The starting design is a nanobody (VHH) directed at a bacteriocin immunity protein from Liquorilactobacillus, and it has no reliably predicted position on that target. All structures and binding effects described here are computed, and none has been measured in an experiment.

Target sequence: MKWYSGGKERGDEAIKIIEELLVELKSNVDNEPLENILLSYKNEIMSKSYSIPLLFNRMNLEISKTIRNHGIKLSDVESKKLKELMNLSNIRYGY

Starting nanobody: QVQLVESGGGLVQPGGSLRLSCAASGFTFSDAVMGWYRQAPGKQRELVARFVSEDLMLYADSVKGRFTISGDNAKNTVYLQMNSLKPEDTAVYYCNALRLSPRSPYEYESYWGQGTQVTVSS

Modelled complex:
């Protein structure tokens, strides 16, 4: 997990990962519900209307429910990138 | 009312194993993201593992390859299998449930259990 100094840096990294994920996910129409969620959160992050930590917790929850409720199966590449995205909310403290 | 009840903690020697359980009640398990956190004395609470789906789990780097999170939707229970335990794994382990608020896009509900002590000592 990377150490980040602020929400802007985490927001920019999240947008980059989402864009990469959307490219990978478009190869399978079964991924459309997950694509819709990711695109929606990309737009919210870009708008800067909400605090990034709150937004990431909501995004991670909606991604999780979408994968489970639609039975989405991810490739190894997609799974790795999604883990990177979801880990942006997990900041290490105390060393 | 929402309840999270952890069990399975204890004292174990280095290299040993423990299996933690967290039984949830008072909400639909599939509507929440479940996870395990831990807190050692004098340190901040940190994520250990998060259960996203049967095919997607998140782990802290310090526990990858040693710990496995799993879930049982029918029993509203999440598990943490802890293998190859080290003294640095000594902490209180907390189950966490995160749910979206139905009333506001800014709100989520976070619930914590009381914790279960894991001690790895020779």
């Amino acid at each position: 997990m990377k150490w980040y100094s602020g929400g802007k840096e985490r927001g920019d990294e999240a947008i980059k990962i989402i864009e990469e994920l959307l490219v990978e996910l478009k190869s399978n129409v079964d991924n459309e519900p997950l694509e819709n969620i990711l695109l929606s959160y990309k737009n919210e992050i870009m708008s800067k209307s909400y605090s990034i930590p709150l937004l990431f917790n909501r995004m991670n929850l909606e991604i999780s429910k979408t994968i489970r409720n639609h039975g989405i199966k991810l490739s190894d590449v997609e799974s790795k990138k999604l883990k990177e995205l979801m880990n942006l909310s997990n900041i290490r403290y105390g060393y | 009312q929402v309840q999270l009840v952890e069990s399975g903690g204890g004292l174990v020697q280095p290299g040993g194993s423990l299996r933690l359980s967290c039984a949830a009640s008072g909400f639909t398990f599939s509507d929440a993201v479940m996870g395990w956190y831990r807190q050692a004395p004098g340190k901040q609470r940190e994520l250990v593992a998060r259960f996203v789906s049967e095919d997607l789990m998140l782990y802290a780097d310090s526990v990858k390859g040693r710990f496995t999170i799993s879930g049982d939707n029918a029993k509203n229970t999440v598990y943490l299998q802890m293998n190859s335990l080290k003294p640095e794994d000594t902490a209180v382990y907390y189950c966490n449930a995160l749910r979206l608020s139905p009333r506001s896009p800014y709100e989520y509900e976070s619930y914590w259990g009381q914790g279960t002590q894991v001690t790895v000592s020779s």

Residues are numbered sequentially along each chain, without an antibody numbering scheme. Each mutant is compared with its parent sequence, the best design up to that point.

## Mutant 1: Y106F

Could Y106F, in CDR3, strengthen binding to the target?

Result: No, it is predicted to reduce binding. The substitution removes only the ring's hydroxyl, which suggests that this group is useful, but neither design sits definitely enough to identify a partner. Y106 stays.

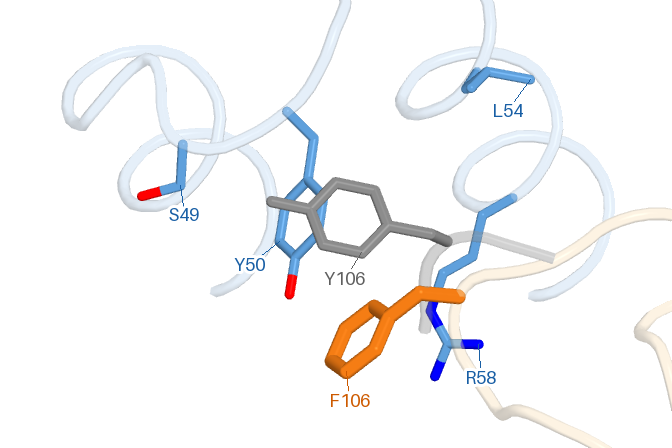
Y106F, with the old side chain in gray, the new one in orange and target residues S49, Y50, L54 and R58 in blue. Here and below, any dashes link polar atoms that lie close in one sampled model; the description keeps to bonds found in a majority of the models.

## Mutant 2: D31N

Does D31N, in CDR1, affect how the nanobody binds?

Result: It seems to: predicted binding weakens. Asparagine keeps the size of aspartate but lacks its negative charge. That charge may matter, though there is no dependable pose to check this against. D31 is retained.

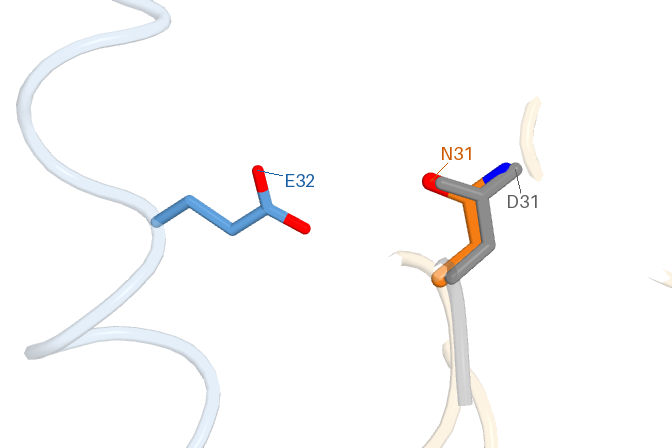
D31N near target E32, with the old binder laid onto the new pose.

## Mutant 3: V52I

How would you characterise the effect of V52I, in CDR2, on binding?

Result: Neutral: modelled binding is about the same. Adding a carbon to this branched, nonpolar side chain leaves the nanobody's placement uncertain, and the parent sequence stands.

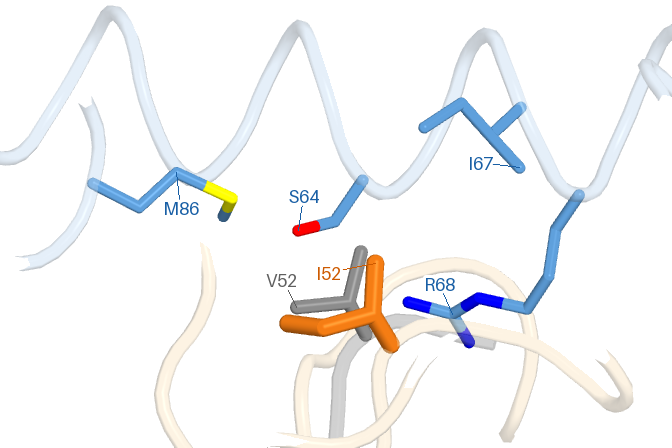
V52I with target S64, I67, R68 and M86.

## Mutant 4: P105W

Could P105W, in CDR3, boost binding?

Result: No, binding is expected to stay level. Exchanging rigid proline for a large aromatic group is a substantial chemical change, yet no clear binding position emerges. P105 stays.

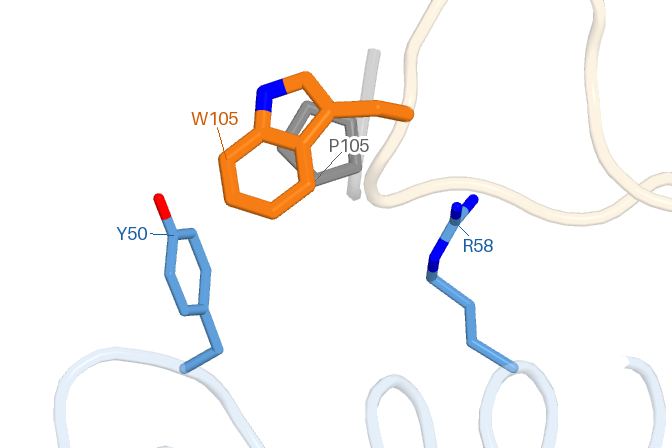
P105W with target Y50 and R58.

## Mutant 5: S30R

Can you tell whether S30R, in CDR1, affects binding?

Result: It seems to: computed binding weakens. A small hydroxyl-bearing side chain gives way to a long, positive one. With neither design reliably placed, size and charge are both possible causes. S30 is kept.

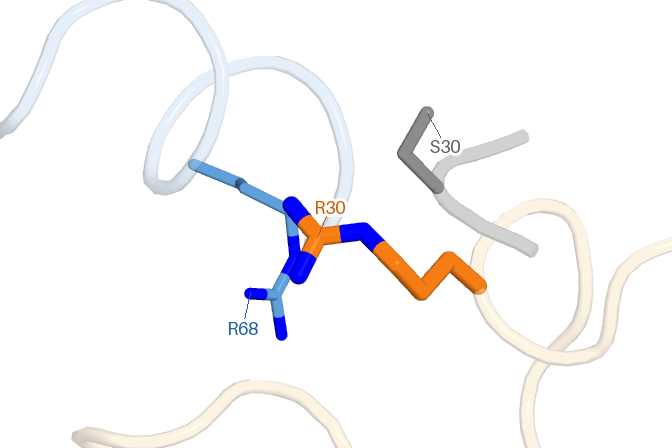
S30R with target R68.

## Mutant 6: D31Y

What is the effect of D31Y, in CDR1, on binding?

Result: Unfavourable: predicted binding suffers. The pose remains unresolved, but tyrosine and asparagine differ greatly in size and both do worse, which hints that aspartate's charge is useful. D31 stays.

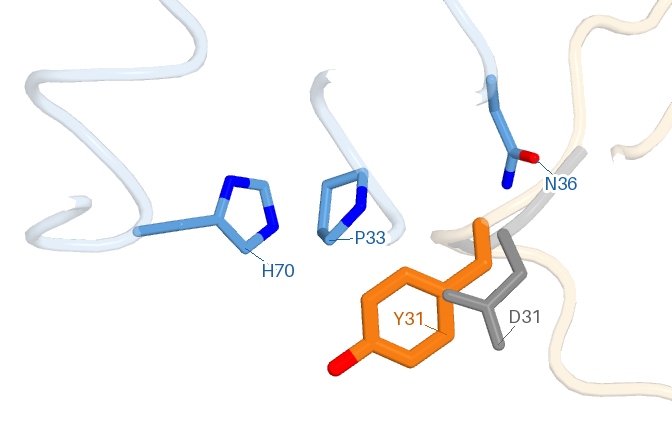
D31Y near target P33, N36 and H70, with the old binder laid onto the new pose.

## Mutant 7: L100F

Could L100F, in CDR3, tighten binding?

Result: No, modelled binding stays about level. Both side chains are hydrophobic, and neither gives a pose firm enough to interpret. The starting design remains the parent sequence.

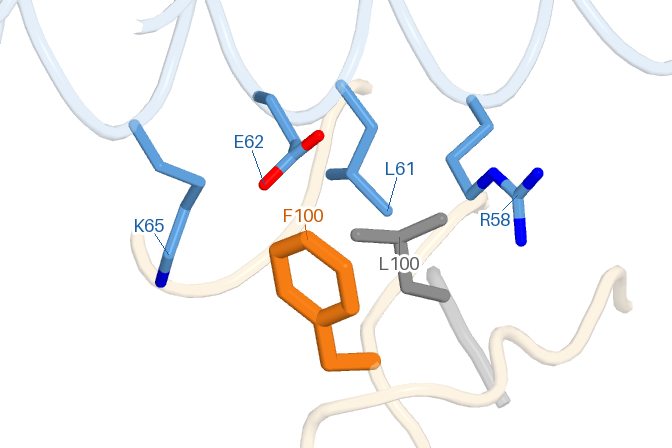
L100F with target R58, L61, E62 and K65.

## Mutant 8: L58F

Does L58F, in CDR2, change how the nanobody binds?

Result: It seems to: predicted binding improves greatly. The nanobody now takes a well-defined position, with its F58 against K83, M86 and N87 on a target helix. The broad ring plausibly covers the methionine and the nonpolar stem of the lysine better than leucine can. This mutant becomes the parent sequence.

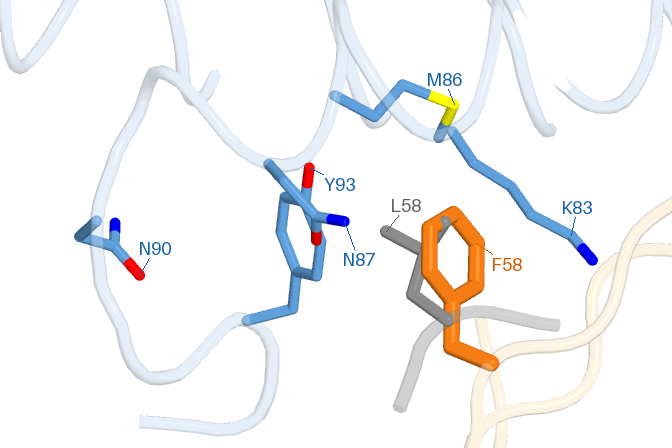
L58F with target K83, M86, N87, N90 and Y93.

## Mutant 9: L56F

How would you characterise the effect of L56F, in CDR2?

Result: Strongly unfavourable: computed binding falls sharply. Binder L56 nestles against target L74, L82, K83 and M86. Phenylalanine keeps these neighbours and also reaches target I67 and S79, but hydrogen bonds disappear elsewhere: binder F29's backbone to target R68, binder S30 to target N69, and binder D55 to the backbone of target L74. The larger ring may push the nanobody out of register. L56 stays.

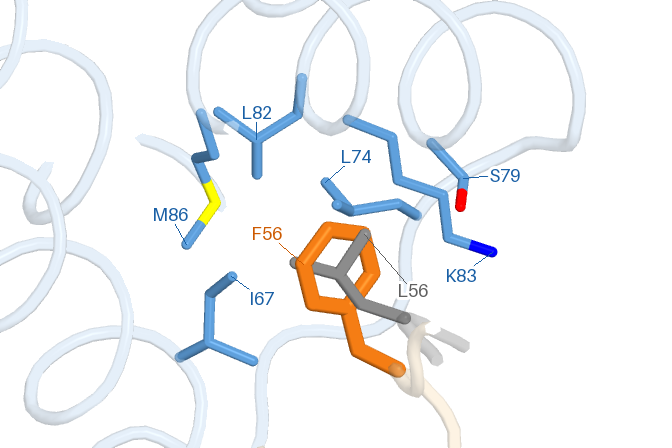
L56F with target I67, L74, S79, L82, K83 and M86.

## Mutant 10: M57L

Could M57L, in CDR2, boost binding?

Result: No, it is predicted to reduce binding. Either residue forms a hydrogen bond to target K83 through its backbone, so the contacts do not explain the difference. M57 is retained.

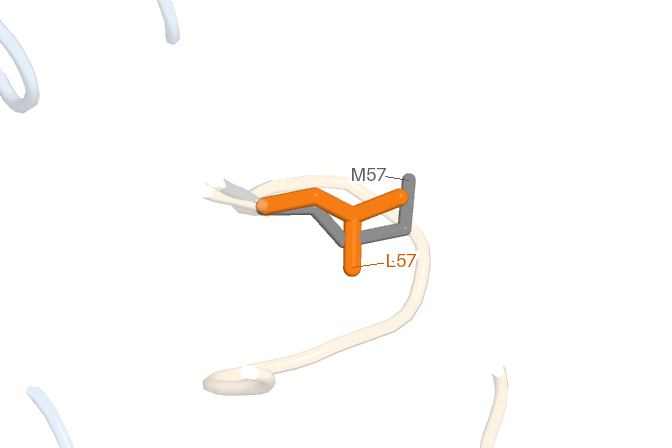
M57L, with no target residue close enough to be drawn.

## Mutant 11: Y106P

Can you tell whether Y106P, in CDR3, affects binding?

Result: It seems to: modelled binding weakens. Binder Y106 rests against target Y50 and hydrogen-bonds to it. Proline does neither and only grazes target R58, while the bond from binder S30 to target N69 also goes. Since phenylalanine also does worse in the starting design, tyrosine's hydroxyl probably contributes. Y106 stays.

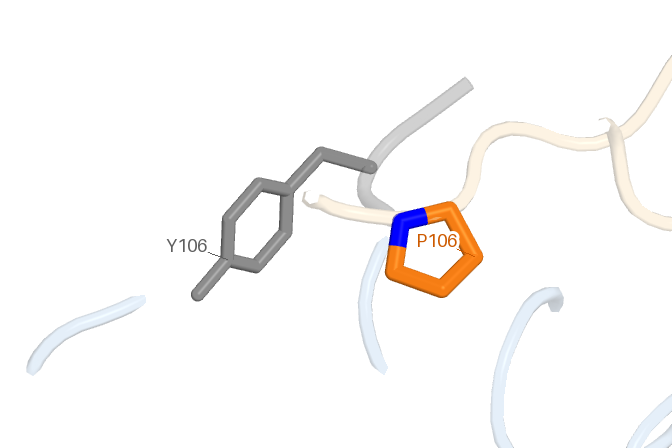
Y106P, with the old binder laid onto the new pose and no target residue near enough to be drawn.

## Mutant 12: L100Q

What effect does L100Q, in CDR3, have on binding?

Result: Strongly unfavourable: predicted binding drops steeply. Binder L100 lies against target R58, L61 and E62, whereas the mutant has no dependable pose. Target L61 and the carbon stems of its charged neighbours likely prefer a nonpolar partner, which also fits the level outcome of L100F in the starting design. L100 is kept.

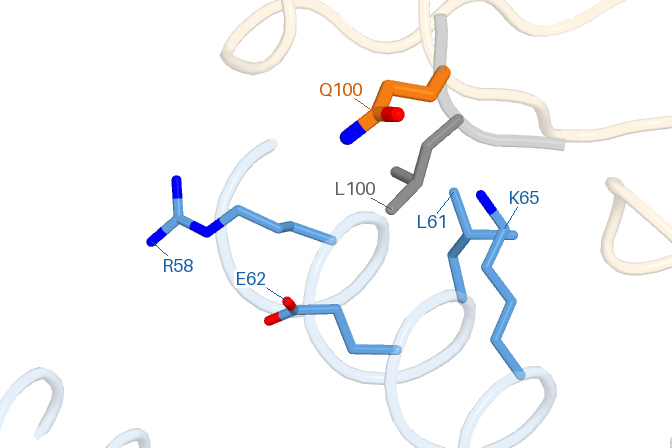
L100Q with target R58, L61, E62 and K65.

## Mutant 13: V33I

Could V33I, in CDR1, strengthen binding?

Result: No, binding is expected to stay level. Binder V33 touches target L61, and isoleucine extends the contact to target N60 and S64. Touching more residues brings no clear benefit here, so the parent sequence is unchanged.

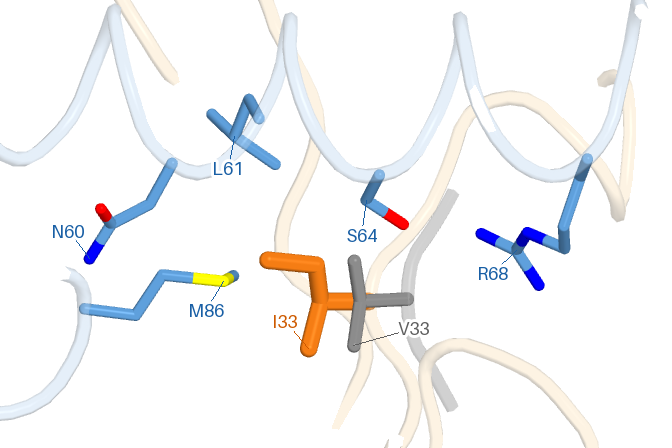
V33I with target N60, L61, S64, R68 and M86.

## Mutant 14: V33M

Does V33M, at the same CDR1 position, affect binding?

Result: It seems to: computed binding improves. Methionine keeps valine's contact with target L61 and adds target S64. Isoleucine reaches both too, so the added contact cannot be the whole explanation. A flexible, unbranched chain may simply fit this helix surface better than a branched one. The parent sequence now carries V33M+L58F.

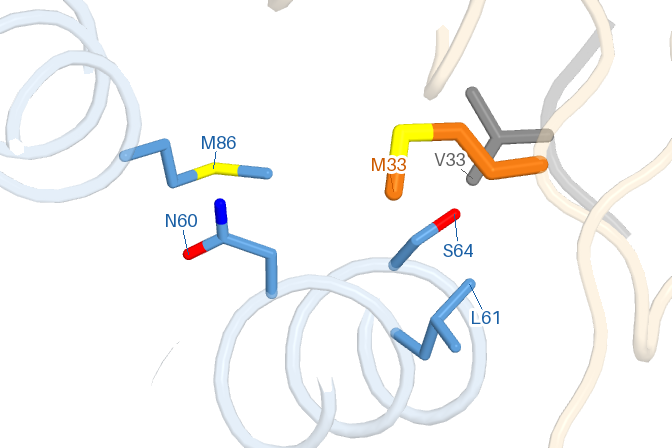
V33M with target N60, L61, S64 and M86.

## Mutant 15: L56F

How would you characterise the effect of L56F now that the binder has M33?

Result: Unfavourable: predicted binding suffers. Binder L56 meets target L74, L82 and K83, and phenylalanine adds I67, S79 and M86. Binder D31 exchanges its packing against target K65 for a salt bridge, and binder M57 gains a backbone hydrogen bond to target K83.

However, the bonds from binder S30 to target N69 and from binder D55 to the target L74 backbone are lost again. In both backgrounds the ring appears too bulky to fit without disturbing other contacts. L56 stays.

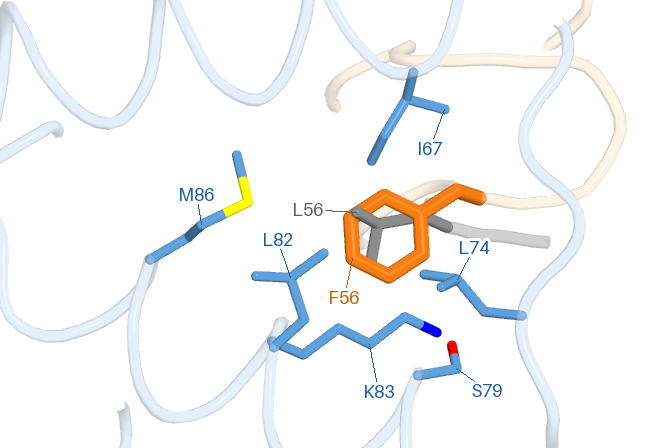
L56F among target I67, L74, S79, L82, K83 and M86.

## Mutant 16: Y108F

Could Y108F, in CDR3, boost binding?

Result: No, modelled binding stays about level. Binder Y108 leans on target L61, while phenylalanine also meets target L54, N57 and R58. Binder P105 meanwhile loses its backbone hydrogen bond to target R58, and the gain and loss may cancel. Y108 is retained.

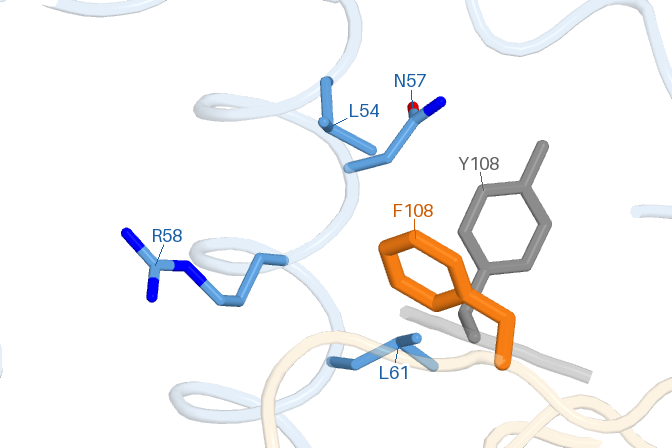
Y108F with target L54, N57, R58 and L61.

## Mutant 17: F58L

Does F58L, which restores the original CDR2 residue, affect binding?

Result: It seems to: predicted binding weakens. Leucine keeps the contact with target K83 but gives up M86 and N87. Binder V52 gains a backbone hydrogen bond to target S64 and contact with target M86, and binder S53 meets target R68.

In CDR1, however, S30 loses its bond to target N69, D31 its packing against target K65, and A32 its backbone bond to target R68. The ring therefore seems to help seat both loops, even with M33 present. F58 stays.

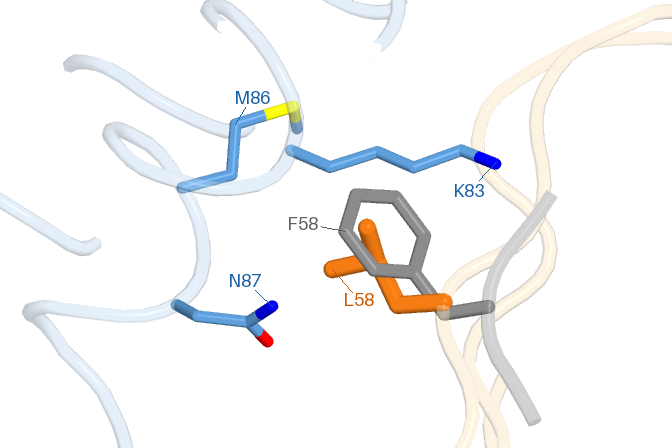
F58L with target K83, M86 and N87.

## Mutant 18: E107D

What is the effect of E107D, in CDR3, on binding?

Result: Neutral: computed binding is essentially unaltered. Neither acidic residue makes lasting contact with the target, which probably explains why shortening the side chain matters little. E107 is kept.

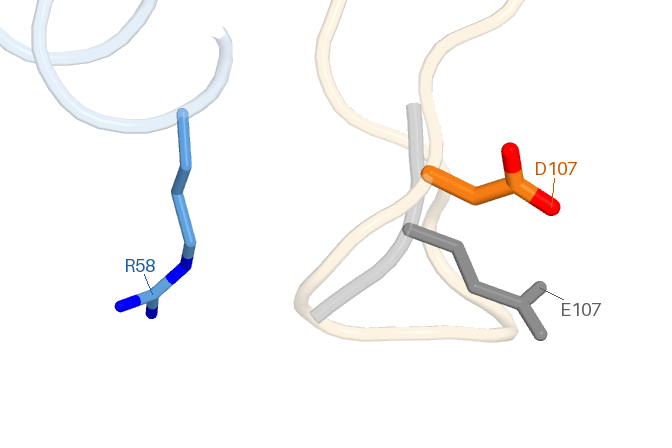
E107D with target R58.

## Mutant 19: D55Y

Could D55Y, in CDR2, tighten binding?

Result: No, binding is predicted to stay level. Both residues touch target L74 and bond through their backbone to target S79. Tyrosine adds packing against target K73 but lacks aspartate's hydrogen bond to the target L74 backbone, and binder W112 loses contact with target G94. The new packing may offset these losses. D55 stays.

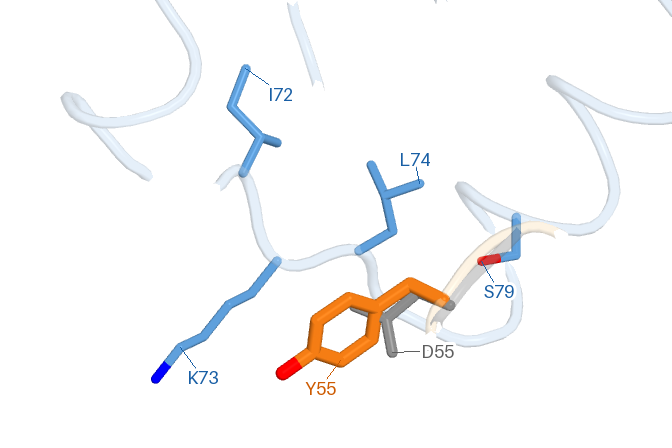
D55Y with target I72, K73, L74 and S79.

## The best design

The best design overall is V33M+L58F. It has a confidently modelled interface and is predicted to bind far better than the starting nanobody, with L58F supplying the larger step.

Final sequence: QVQLVESGGGLVQPGGSLRLSCAASGFTFSDAMMGWYRQAPGKQRELVARFVSEDLMFYADSVKGRFTISGDNAKNTVYLQMNSLKPEDTAVYYCNALRLSPRSPYEYESYWGQGTQVTVSS

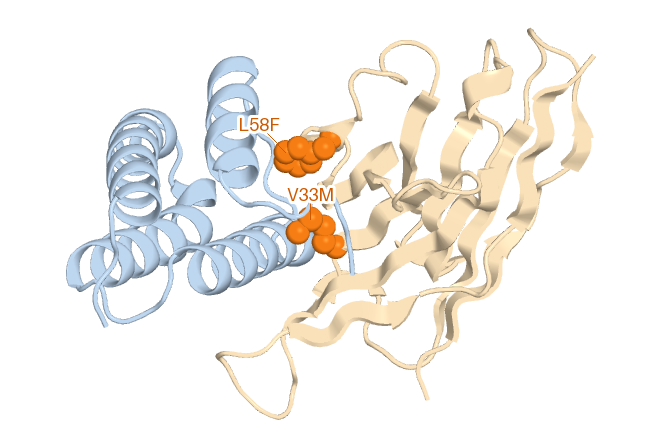
The whole final complex, with the target in pale blue, the binder in pale orange and the V33M+L58F side chains as orange spheres.

## What this target wants

The predictions favour well-fitted hydrophobic side chains on two mainly helical patches of the target. On the first, CDR2 does best with aromatic F58 against target K83, M86 and N87, and the smaller L56 against target L74, L82 and K83. On the second, around target L61, the binder does best with flexible M33 and a nonpolar residue such as leucine at position 100. Either tyrosine or phenylalanine serves at binder position 108.

Hydrogen bonds border these patches. Binder S30 and D31 bond to target N69, while the backbone of binder A32 and framework residue N73 bond to target R68. The S30 bond disappears in several mutants with weaker predicted binding, though its own contribution is not isolated. The predictions favour keeping small, polar S30, acidic D31 and hydroxyl-bearing Y106 in the binder, as well as M57, for reasons the contacts leave open. Binder positions 55 and 107 tolerate the substitutions tried.

The main binder changes to avoid, according to the predictions, are a bulky ring at 56, loss of the ring at 58 and a polar side chain such as glutamine at 100. Touching more of the target is not enough to improve modelled binding, especially when the added bulk costs hydrogen bonds elsewhere.